The target is a bacterial toxin, or possibly one domain of it. The site is a largely helical face, together with a strand and loop near the start of the chain, and it mixes aromatic and charged side chains.

Target sequence: MLKYRLTEEAKEDLRRIYEYGYKEFGENLADEYFHSFFEAFIKIAESPLIYQSVDNIRLGYKRCPHRSDVIYYRINQDTIEIMAIIGGQDTDVWL

The binder is a nanobody of 112 residues, numbered sequentially along its chain rather than by an antibody scheme.

Starting sequence: EVQLVESGGGLVQAGGSLRLSCVASGITISDDIMAWYRQPPGNERDWVATIFDDQTTYADSVKGRFTVSRDNAKNTLYLQMNSLEPEDTATYYCWDLNTFIWGQGTLVTVSS

Backbone model:
Amino acid sequence: MLKYRLTEEAKEDLRRIYEYGYKEFGENLADEYFHSFFEAFIKIAESPLIYQSVDNIRLGYKRCPHRSDVIYYRINQDTIEIMAIIGGQDTDVWL
Amino acid sequence: EVQLVESGGGLVQAGGSLRLSCVASGITISDDIMAWYRQPPGNERDWVATIFDDQTTYADSVKGRFTVSRDNAKNTLYLQMNSLEPEDTATYYCWDLNTFIWGQGTLVTVSS
């Protein structure tokens, strides 16, 4: 099971998602959703190769859907790097 | 070598308080995503609380009663548990979510 780390961009994505969830749905749902990302990162670390490659977007990246968002990551040596967390419709902007 | 060692568990009456400690060695936890989980007897581990930078989040069942914090100078994570209920009876574990290291756990028993 590989270690993982978040880039500064991914950390900011998480903060944005939490702030949005807090405003729109309240603290309880925002807290639960925020924590659920760390469970998703663990699942990625357990089986990092099973998720879809997205080389057409960014070379070496993979994507893991998580509820209404998508986790983009890459494998750098023995570490999984969580690169971005983007809402499903925001993929077009990312491209 | 990374170790997480929990302490502070024990027997407490309902309505009481306990503070759990998780002392880390081999890593500095100030930048890590840290969590408390608990395992009630005969059940799976349940998430309790997470600390990410200065941001803290809590499971609905403990919100308002439990507070997670850390003391970077002591390399220690804390869980302050107030207004304890019998349903809080469990073995409590700290977990480094970046390295996947678990502590050995500390038992909390809340009596009626």

Every structure and outcome here is a computational prediction, and none has been checked by experiment. Each round alters the baseline, the best design so far. Changes always refer to the binder, and the residues they contact belong to the target.

## Round 1: D53G and Q55S

In CDR2, D53 forms a salt bridge with the target's R15, and Q55 rests against Y18 and F34. What happens when D53G and Q55S shorten both?

The pair is predicted to be harmful, and the starting design remains the baseline. No reliable pose emerges. Glycine and serine probably cannot reach the old partners, though we cannot tell which change matters more.

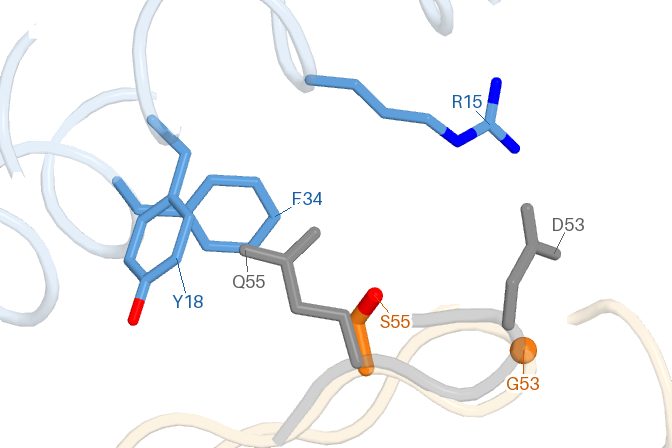
D53G and Q55S are laid onto the earlier pose near R15, Y18 and F34, with old side chains gray, new ones orange and target residues blue. In every panel, a dashed line is a polar contact in that particular model; the text follows the consensus of the predictions, so the two can differ.

## Round 2: T57L and L97N

T57 in CDR2 touches the target's Y18, D31 and F34, while L97 in CDR3 contacts F38 and hydrogen bonds to Y4 through its backbone. How do T57L and L97N fare together?

This variant is a better predicted binder and becomes the baseline. L57 keeps the same neighbors, and N97 both touches and hydrogen bonds to Y4, although some contacts elsewhere disappear, including binder Y37's hydrogen bond to H35. Leucine may suit the aromatic rings and asparagine the tyrosine, but the credit cannot be divided.

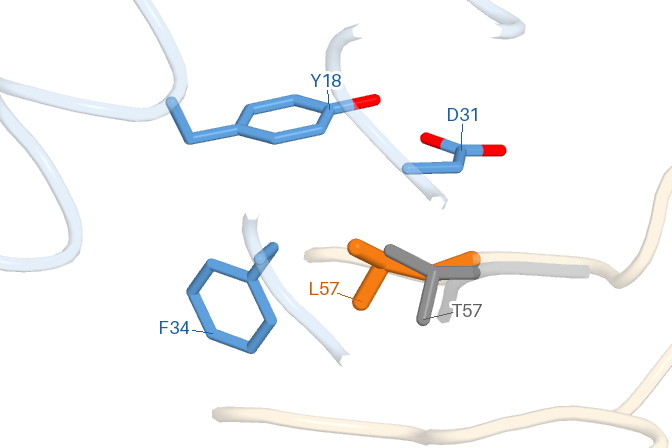
T57L is shown with the target's Y18, D31 and F34.

## Round 3: F52P

The ring of F52 in CDR2 lies against the target's K11, R15 and F34. What does F52P do?

It is predicted to destabilize the complex greatly, and we discard it. The binder has no dependable placement. Proline removes a broad ring and constrains the backbone, and either effect could be responsible.

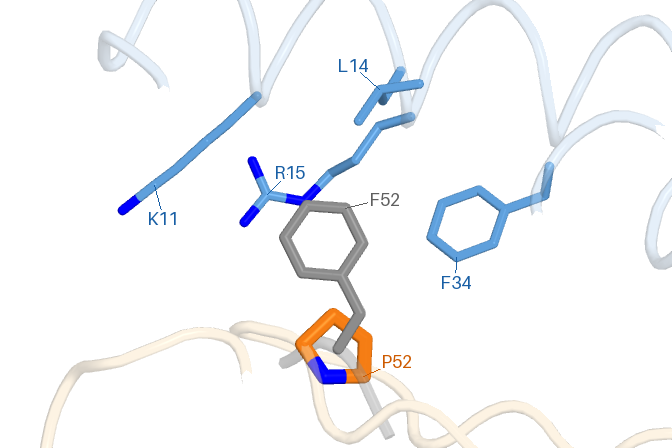
F52P is shown with the target's K11, L14, R15 and F34.

## Round 4: L57N and N97D

L57 sits among the target's Y18, D31 and F34, and N97 hydrogen bonds to Y4. Suppose L57N adds polarity and N97D adds charge: what would you expect?

The result is a far poorer predicted binder, so the baseline stands. Its pose is uncertain. Asparagine may fit badly between aromatic rings, or aspartate may miss the amide's ability to donate a hydrogen bond; this round cannot separate the two.

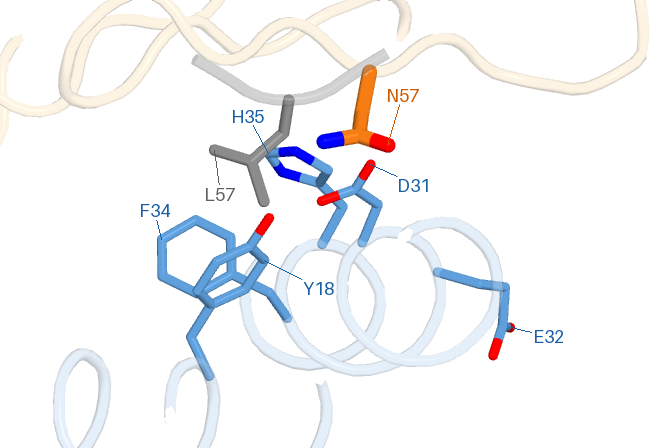
L57N is shown with the target's Y18, D31, E32, F34 and H35.

## Round 5: F52Y and N97F

F52Y adds a hydroxyl to the ring touching the target's K11, R15 and F34, while N97F puts a ring where the amide meets Y4. How does this combination do?

Together the changes are predicted to be very harmful, and neither is kept. No trustworthy pose is available. Crowding at either position is plausible, so tyrosine alone cannot be blamed.

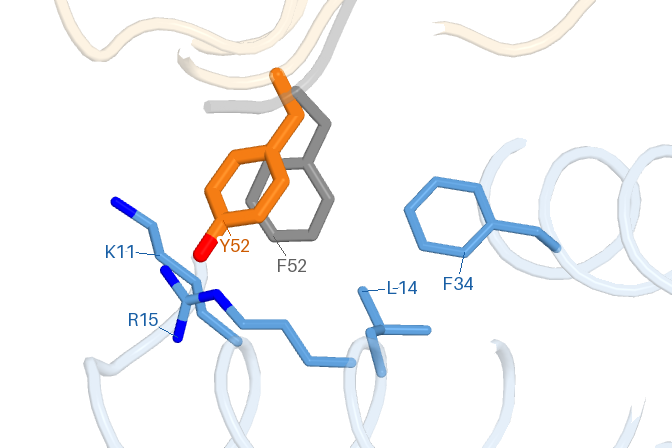
F52Y is laid onto the earlier pose beside the target's K11, L14, R15 and F34.

## Round 6: F52K and L57Y

F52 contacts the target's K11, R15 and F34, and L57 contacts Y18, D31 and F34. What follows from F52K with L57Y?

We get a much poorer predicted binder and leave both changes behind. The binding arrangement is unresolved. Lysine would bring positive charge beside two positive residues, a likely source of repulsion, but the tyrosine could contribute too.

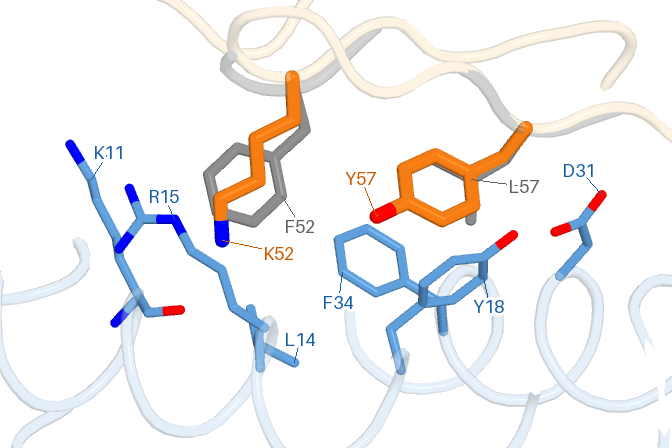
F52K and L57Y are laid onto the earlier pose among the target's K11, L14, R15, Y18, D31 and F34.

## Round 7: D53Q

D53 pairs with the target's positively charged R15. What happens when D53Q makes it neutral?

The change is predicted to be harmless but brings no gain, so D53 stays. Q53 hydrogen bonds to R15 and lies against it. Those contacts apparently compensate for the salt bridge, suggesting that a polar partner is enough.

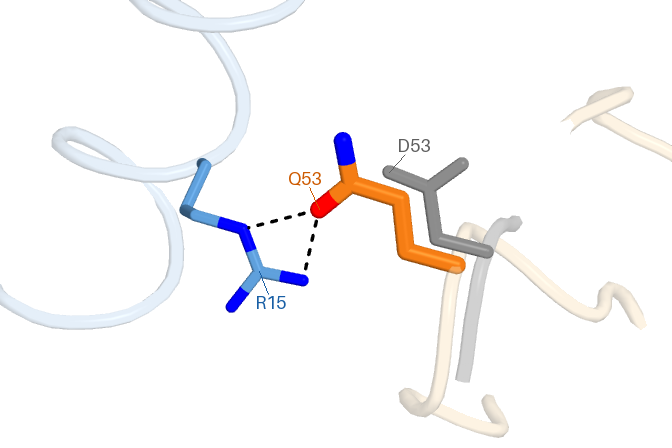
D53Q is shown with the target's R15.

## Round 8: L57W

L57 touches the target's Y18, D31 and F34. How does the double ring of L57W fare there?

Tryptophan is predicted to destabilize the complex severely, and leucine remains. With no credible pose to inspect, we can only infer that the side chain is too bulky for this space.

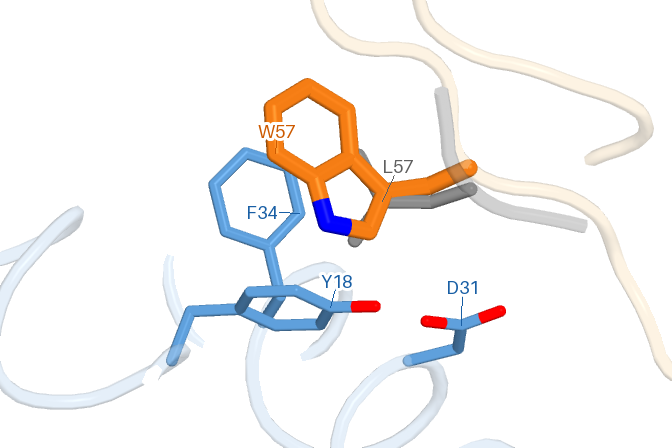
L57W is shown with the target's Y18, D31 and F34.

## Round 9: F52L

F52L keeps a hydrophobic side chain against the target's K11, R15 and F34 but removes the ring. What is your guess?

It is predicted to be very harmful and is dropped. Again the pose is unreliable. Since both leucine and proline fare badly, the position probably needs phenylalanine's flat surface, which can lie along lysine and arginine chains while meeting another ring.

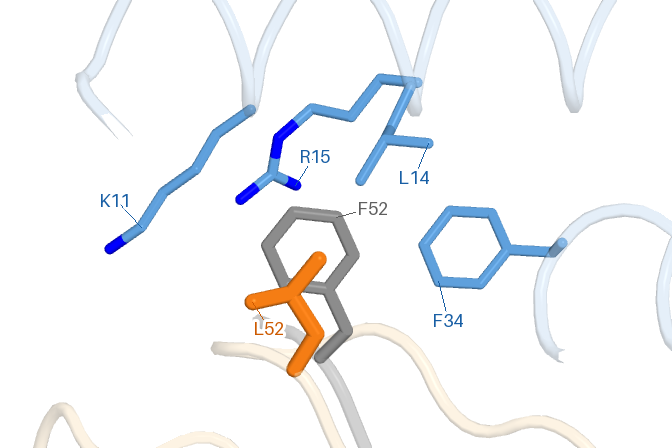
F52L is shown with the target's K11, L14, R15 and F34.

## Round 10: N97P

N97 leans on the target's Y4 and hydrogen bonds to it. What does N97P do to this part of CDR3?

Proline makes a far poorer predicted binder, so we retain asparagine. No convincing pose is found. Proline lacks both a polar side chain and a backbone NH, and its rigidity may also distort the loop.

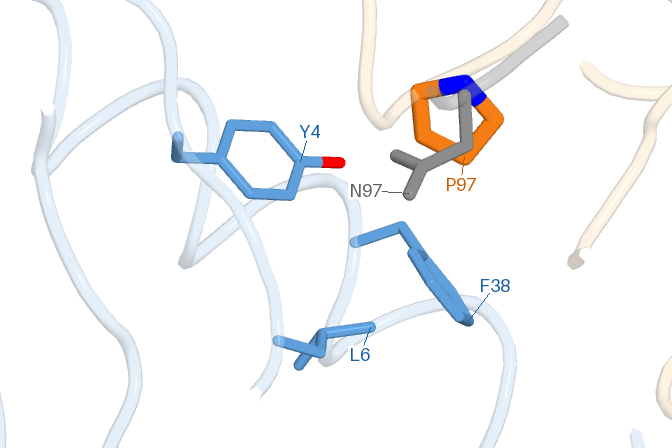
N97P is shown with the target's Y4, L6 and F38.

## Round 11: F100W

F100 in CDR3 covers the target's M1, K3 and Y4. How does the larger ring system of F100W compare?

The swap is predicted to be harmless, with no real advantage, and the baseline keeps F100. W100 retains all three contacts and adds a hydrogen bond to the backbone of Y4. This edge of the site seems to have room for either aromatic, and an extra bond need not mean a gain.

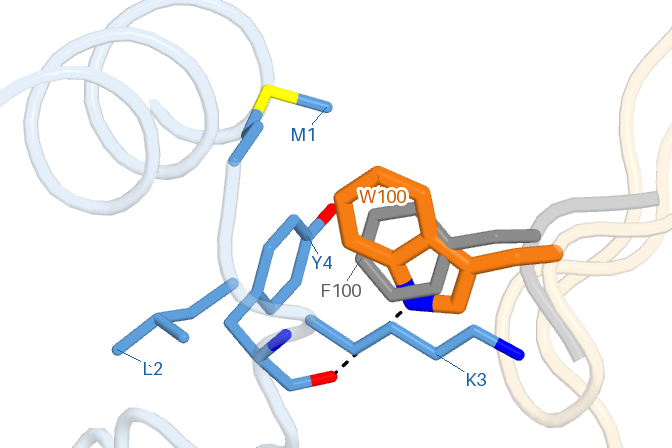
F100W is shown with the target's M1, L2, K3 and Y4.

## Round 12: L57F

L57 still lies against the target's Y18, D31 and F34. What about a single ring here, L57F?

Phenylalanine is predicted to stabilize the complex, and it enters the baseline. F57 has the same three partners, while binder Q55 loses contact with Y18. One ring probably fills the space beside the target's aromatics better than leucine, without tryptophan's bulk.

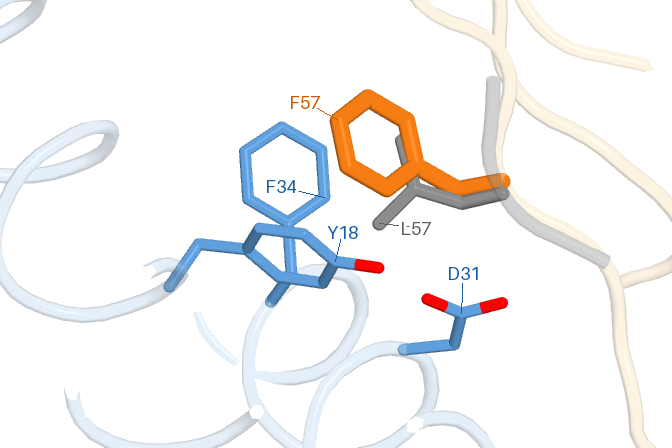
L57F is shown with the target's Y18, D31 and F34.

## Round 13: N98M

N98 in CDR3 only grazes the target's Y4. What comes of the longer, hydrophobic side chain in N98M?

The variant is a poorer predicted binder and is set aside. M98 makes just as little contact with Y4, so the contacts do not explain the decline.

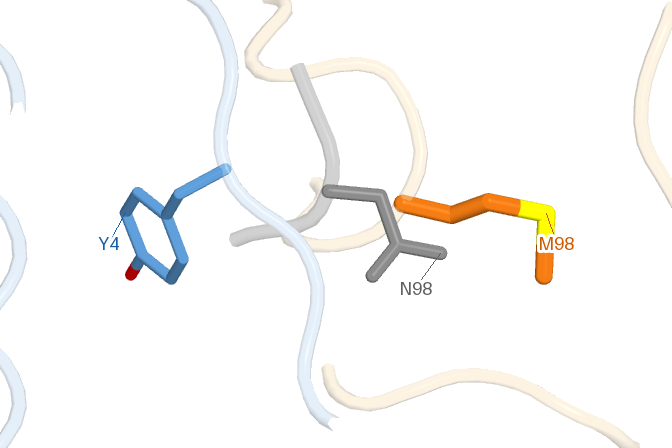
N98M is shown with the target's Y4.

## Round 14: N97R

In this baseline, N97 hydrogen bonds to the target's Y4 and touches both Y4 and F38. How does N97R fare?

Arginine is predicted to destabilize the complex sharply, and N97 stays. The pose cannot be trusted. A long, charged side chain may not fit a spot that accepts the compact, neutral leucine and asparagine.

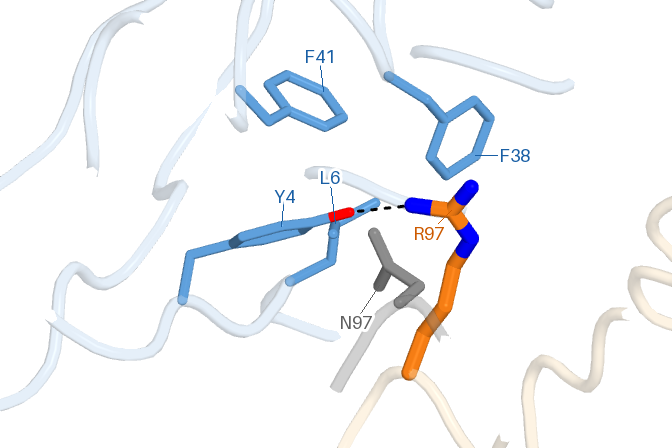
N97R is shown with the target's Y4, L6, F38 and F41.

## Round 15: T50M and N98E

T50 in CDR2 hardly reaches the target's F34, and N98 only brushes Y4. What do T50M and N98E do together?

The pair is predicted to be helpful, and both are carried forward. M50 nestles against F34 and F38, E98 forms a salt bridge with K11, and binder Y37 trades its packing on H35 for a hydrogen bond. Methionine plausibly fills a hydrophobic gap while glutamate reaches an opposite charge, but neither is tested alone.

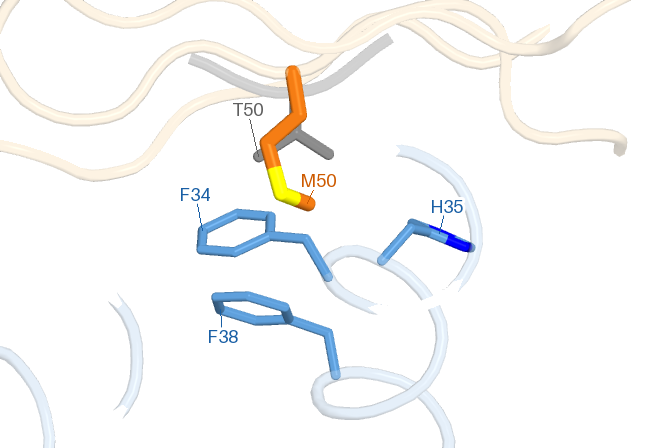
T50M is shown with the target's F34, H35 and F38.

## Round 16: Y58L

Y58 in CDR2 hydrogen bonds to the target's D31 through its backbone. Does exchanging the side chain, Y58L, make a difference?

Leucine gives a better predicted binder, which becomes the baseline. The backbone bond persists, and binder D60 gains a hydrogen bond to N28. The side chain has no listed contact of its own, so the benefit may be indirect, perhaps letting the neighboring framework settle.

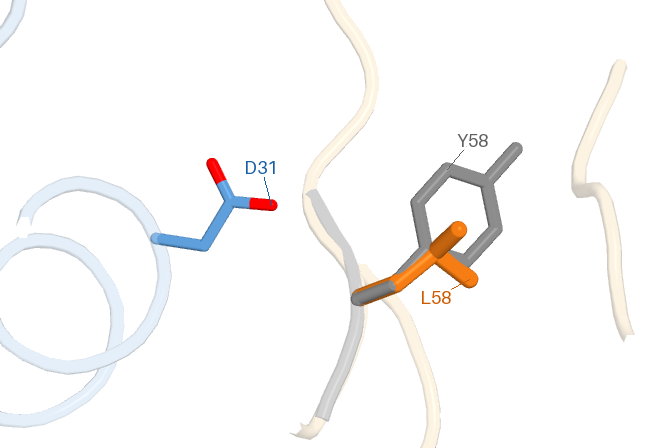
Y58L is shown with the target's D31.

## Round 17: Q55H

Q55 now rests on the target's Y18 again. What happens when Q55H offers that tyrosine a ring?

Histidine is predicted to be harmful, so glutamine stays. H55 holds no consistent contact with the target. Glutamine's longer, flexible chain probably reaches Y18 more easily.

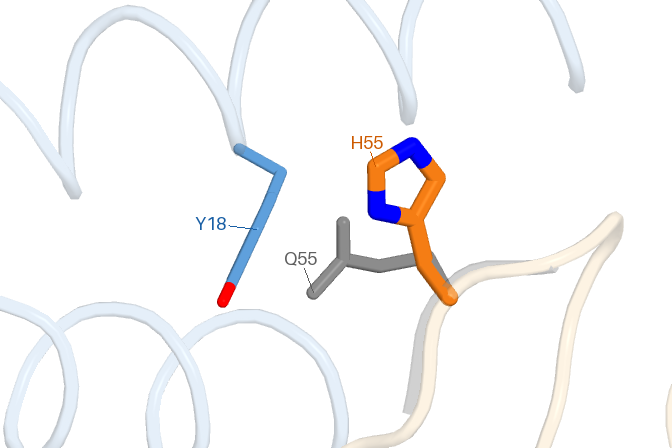
Q55H is shown with the target's Y18.

## Round 18: I33L

I33 in CDR1 presses against the target's F38. I33L merely moves a branch in the side chain, so what would you predict?

The change is predicted to destabilize the complex greatly and is not kept. L33 still touches F38, and binder W95 gains contact with Y4 and F38, but N97 loses its hold on Y4 and D60 its bond to N28. The altered shape seems to disturb contacts well beyond its own position.

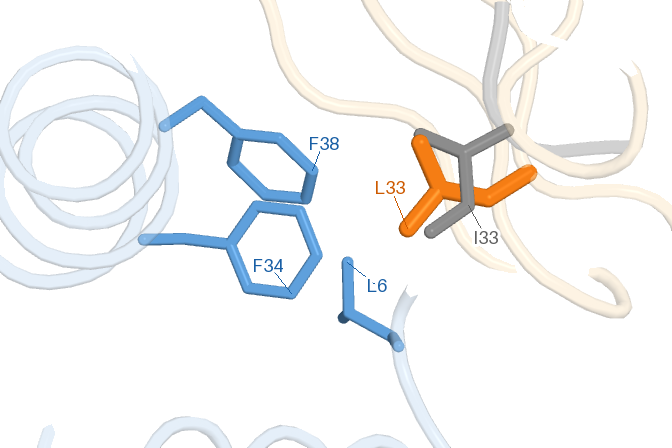
I33L is shown with the target's L6, F34 and F38.

## Round 19: F100S

F100 lies against the target's K3 and Y4. What does the small, polar serine of F100S do there?

This is a poorer predicted binder, and the baseline holds. S100 touches only K3, and the pose shifts: binder Y37 moves from H35 to Y4 and I42, I33 gains K11, M50 loses H35 and Q55 loses Y18. A large ring at position 100 probably helps fix the binder's orientation.

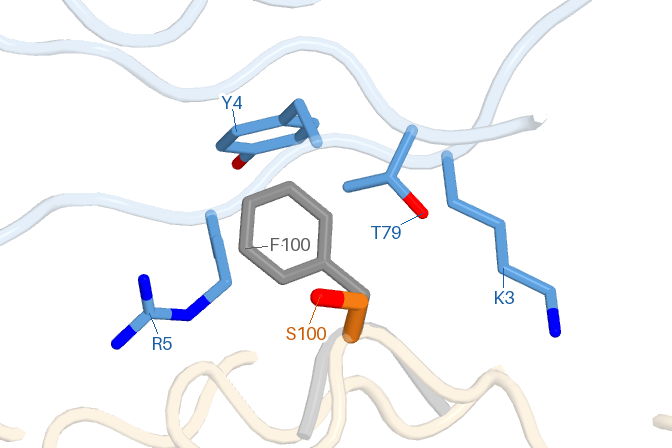
F100S is shown with the target's K3, Y4, R5 and T79, with the old binder laid onto the new pose.

## What the target wants

The best design is the one from round 16, carrying T50M, T57F, Y58L, L97N and N98E. It is a far better predicted binder than the start, with a confidently modelled interface.

Final sequence: EVQLVESGGGLVQAGGSLRLSCVASGITISDDIMAWYRQPPGNERDWVAMIFDDQTFLADSVKGRFTVSRDNAKNTLYLQMNSLEPEDTATYYCWDNETFIWGQGTLVTVSS

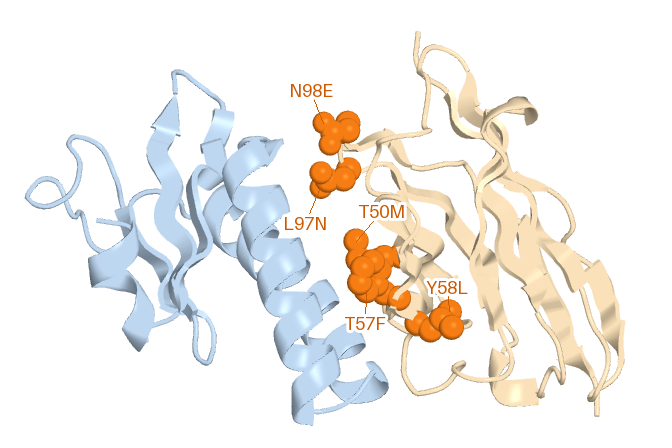
The final complex shows the target in pale blue, the binder in pale orange and side chains that differ from the start as orange spheres.

The predictions favor closely fitted hydrophobic side chains over the target's Y18, F34 and F38: phenylalanine at binder positions 52 and 57, isoleucine at 33 and, with less direct evidence, methionine at 50. At the target's K3 and Y4, they favor a large aromatic at 100 and a compact, neutral residue such as asparagine at 97.

Around this core, the favored partners are mostly polar: aspartate or glutamine at 53 for R15, glutamine at 55 for Y18, and probably glutamate at 98 for K11. Leucine is preferred to tyrosine at 58, whose backbone bonds to D31. The binder's framework residues Y37, W47, D60 and K63 engage H35, N28, E27 and D31, though they are never varied.

The predictions argue against leucine or proline at 52, tryptophan at 57, proline or arginine at 97, histidine at 55, methionine at 98 and serine at 100. Even leucine for isoleucine at 33 is strongly disfavored, so at the core, shape appears to matter as much as hydrophobicity.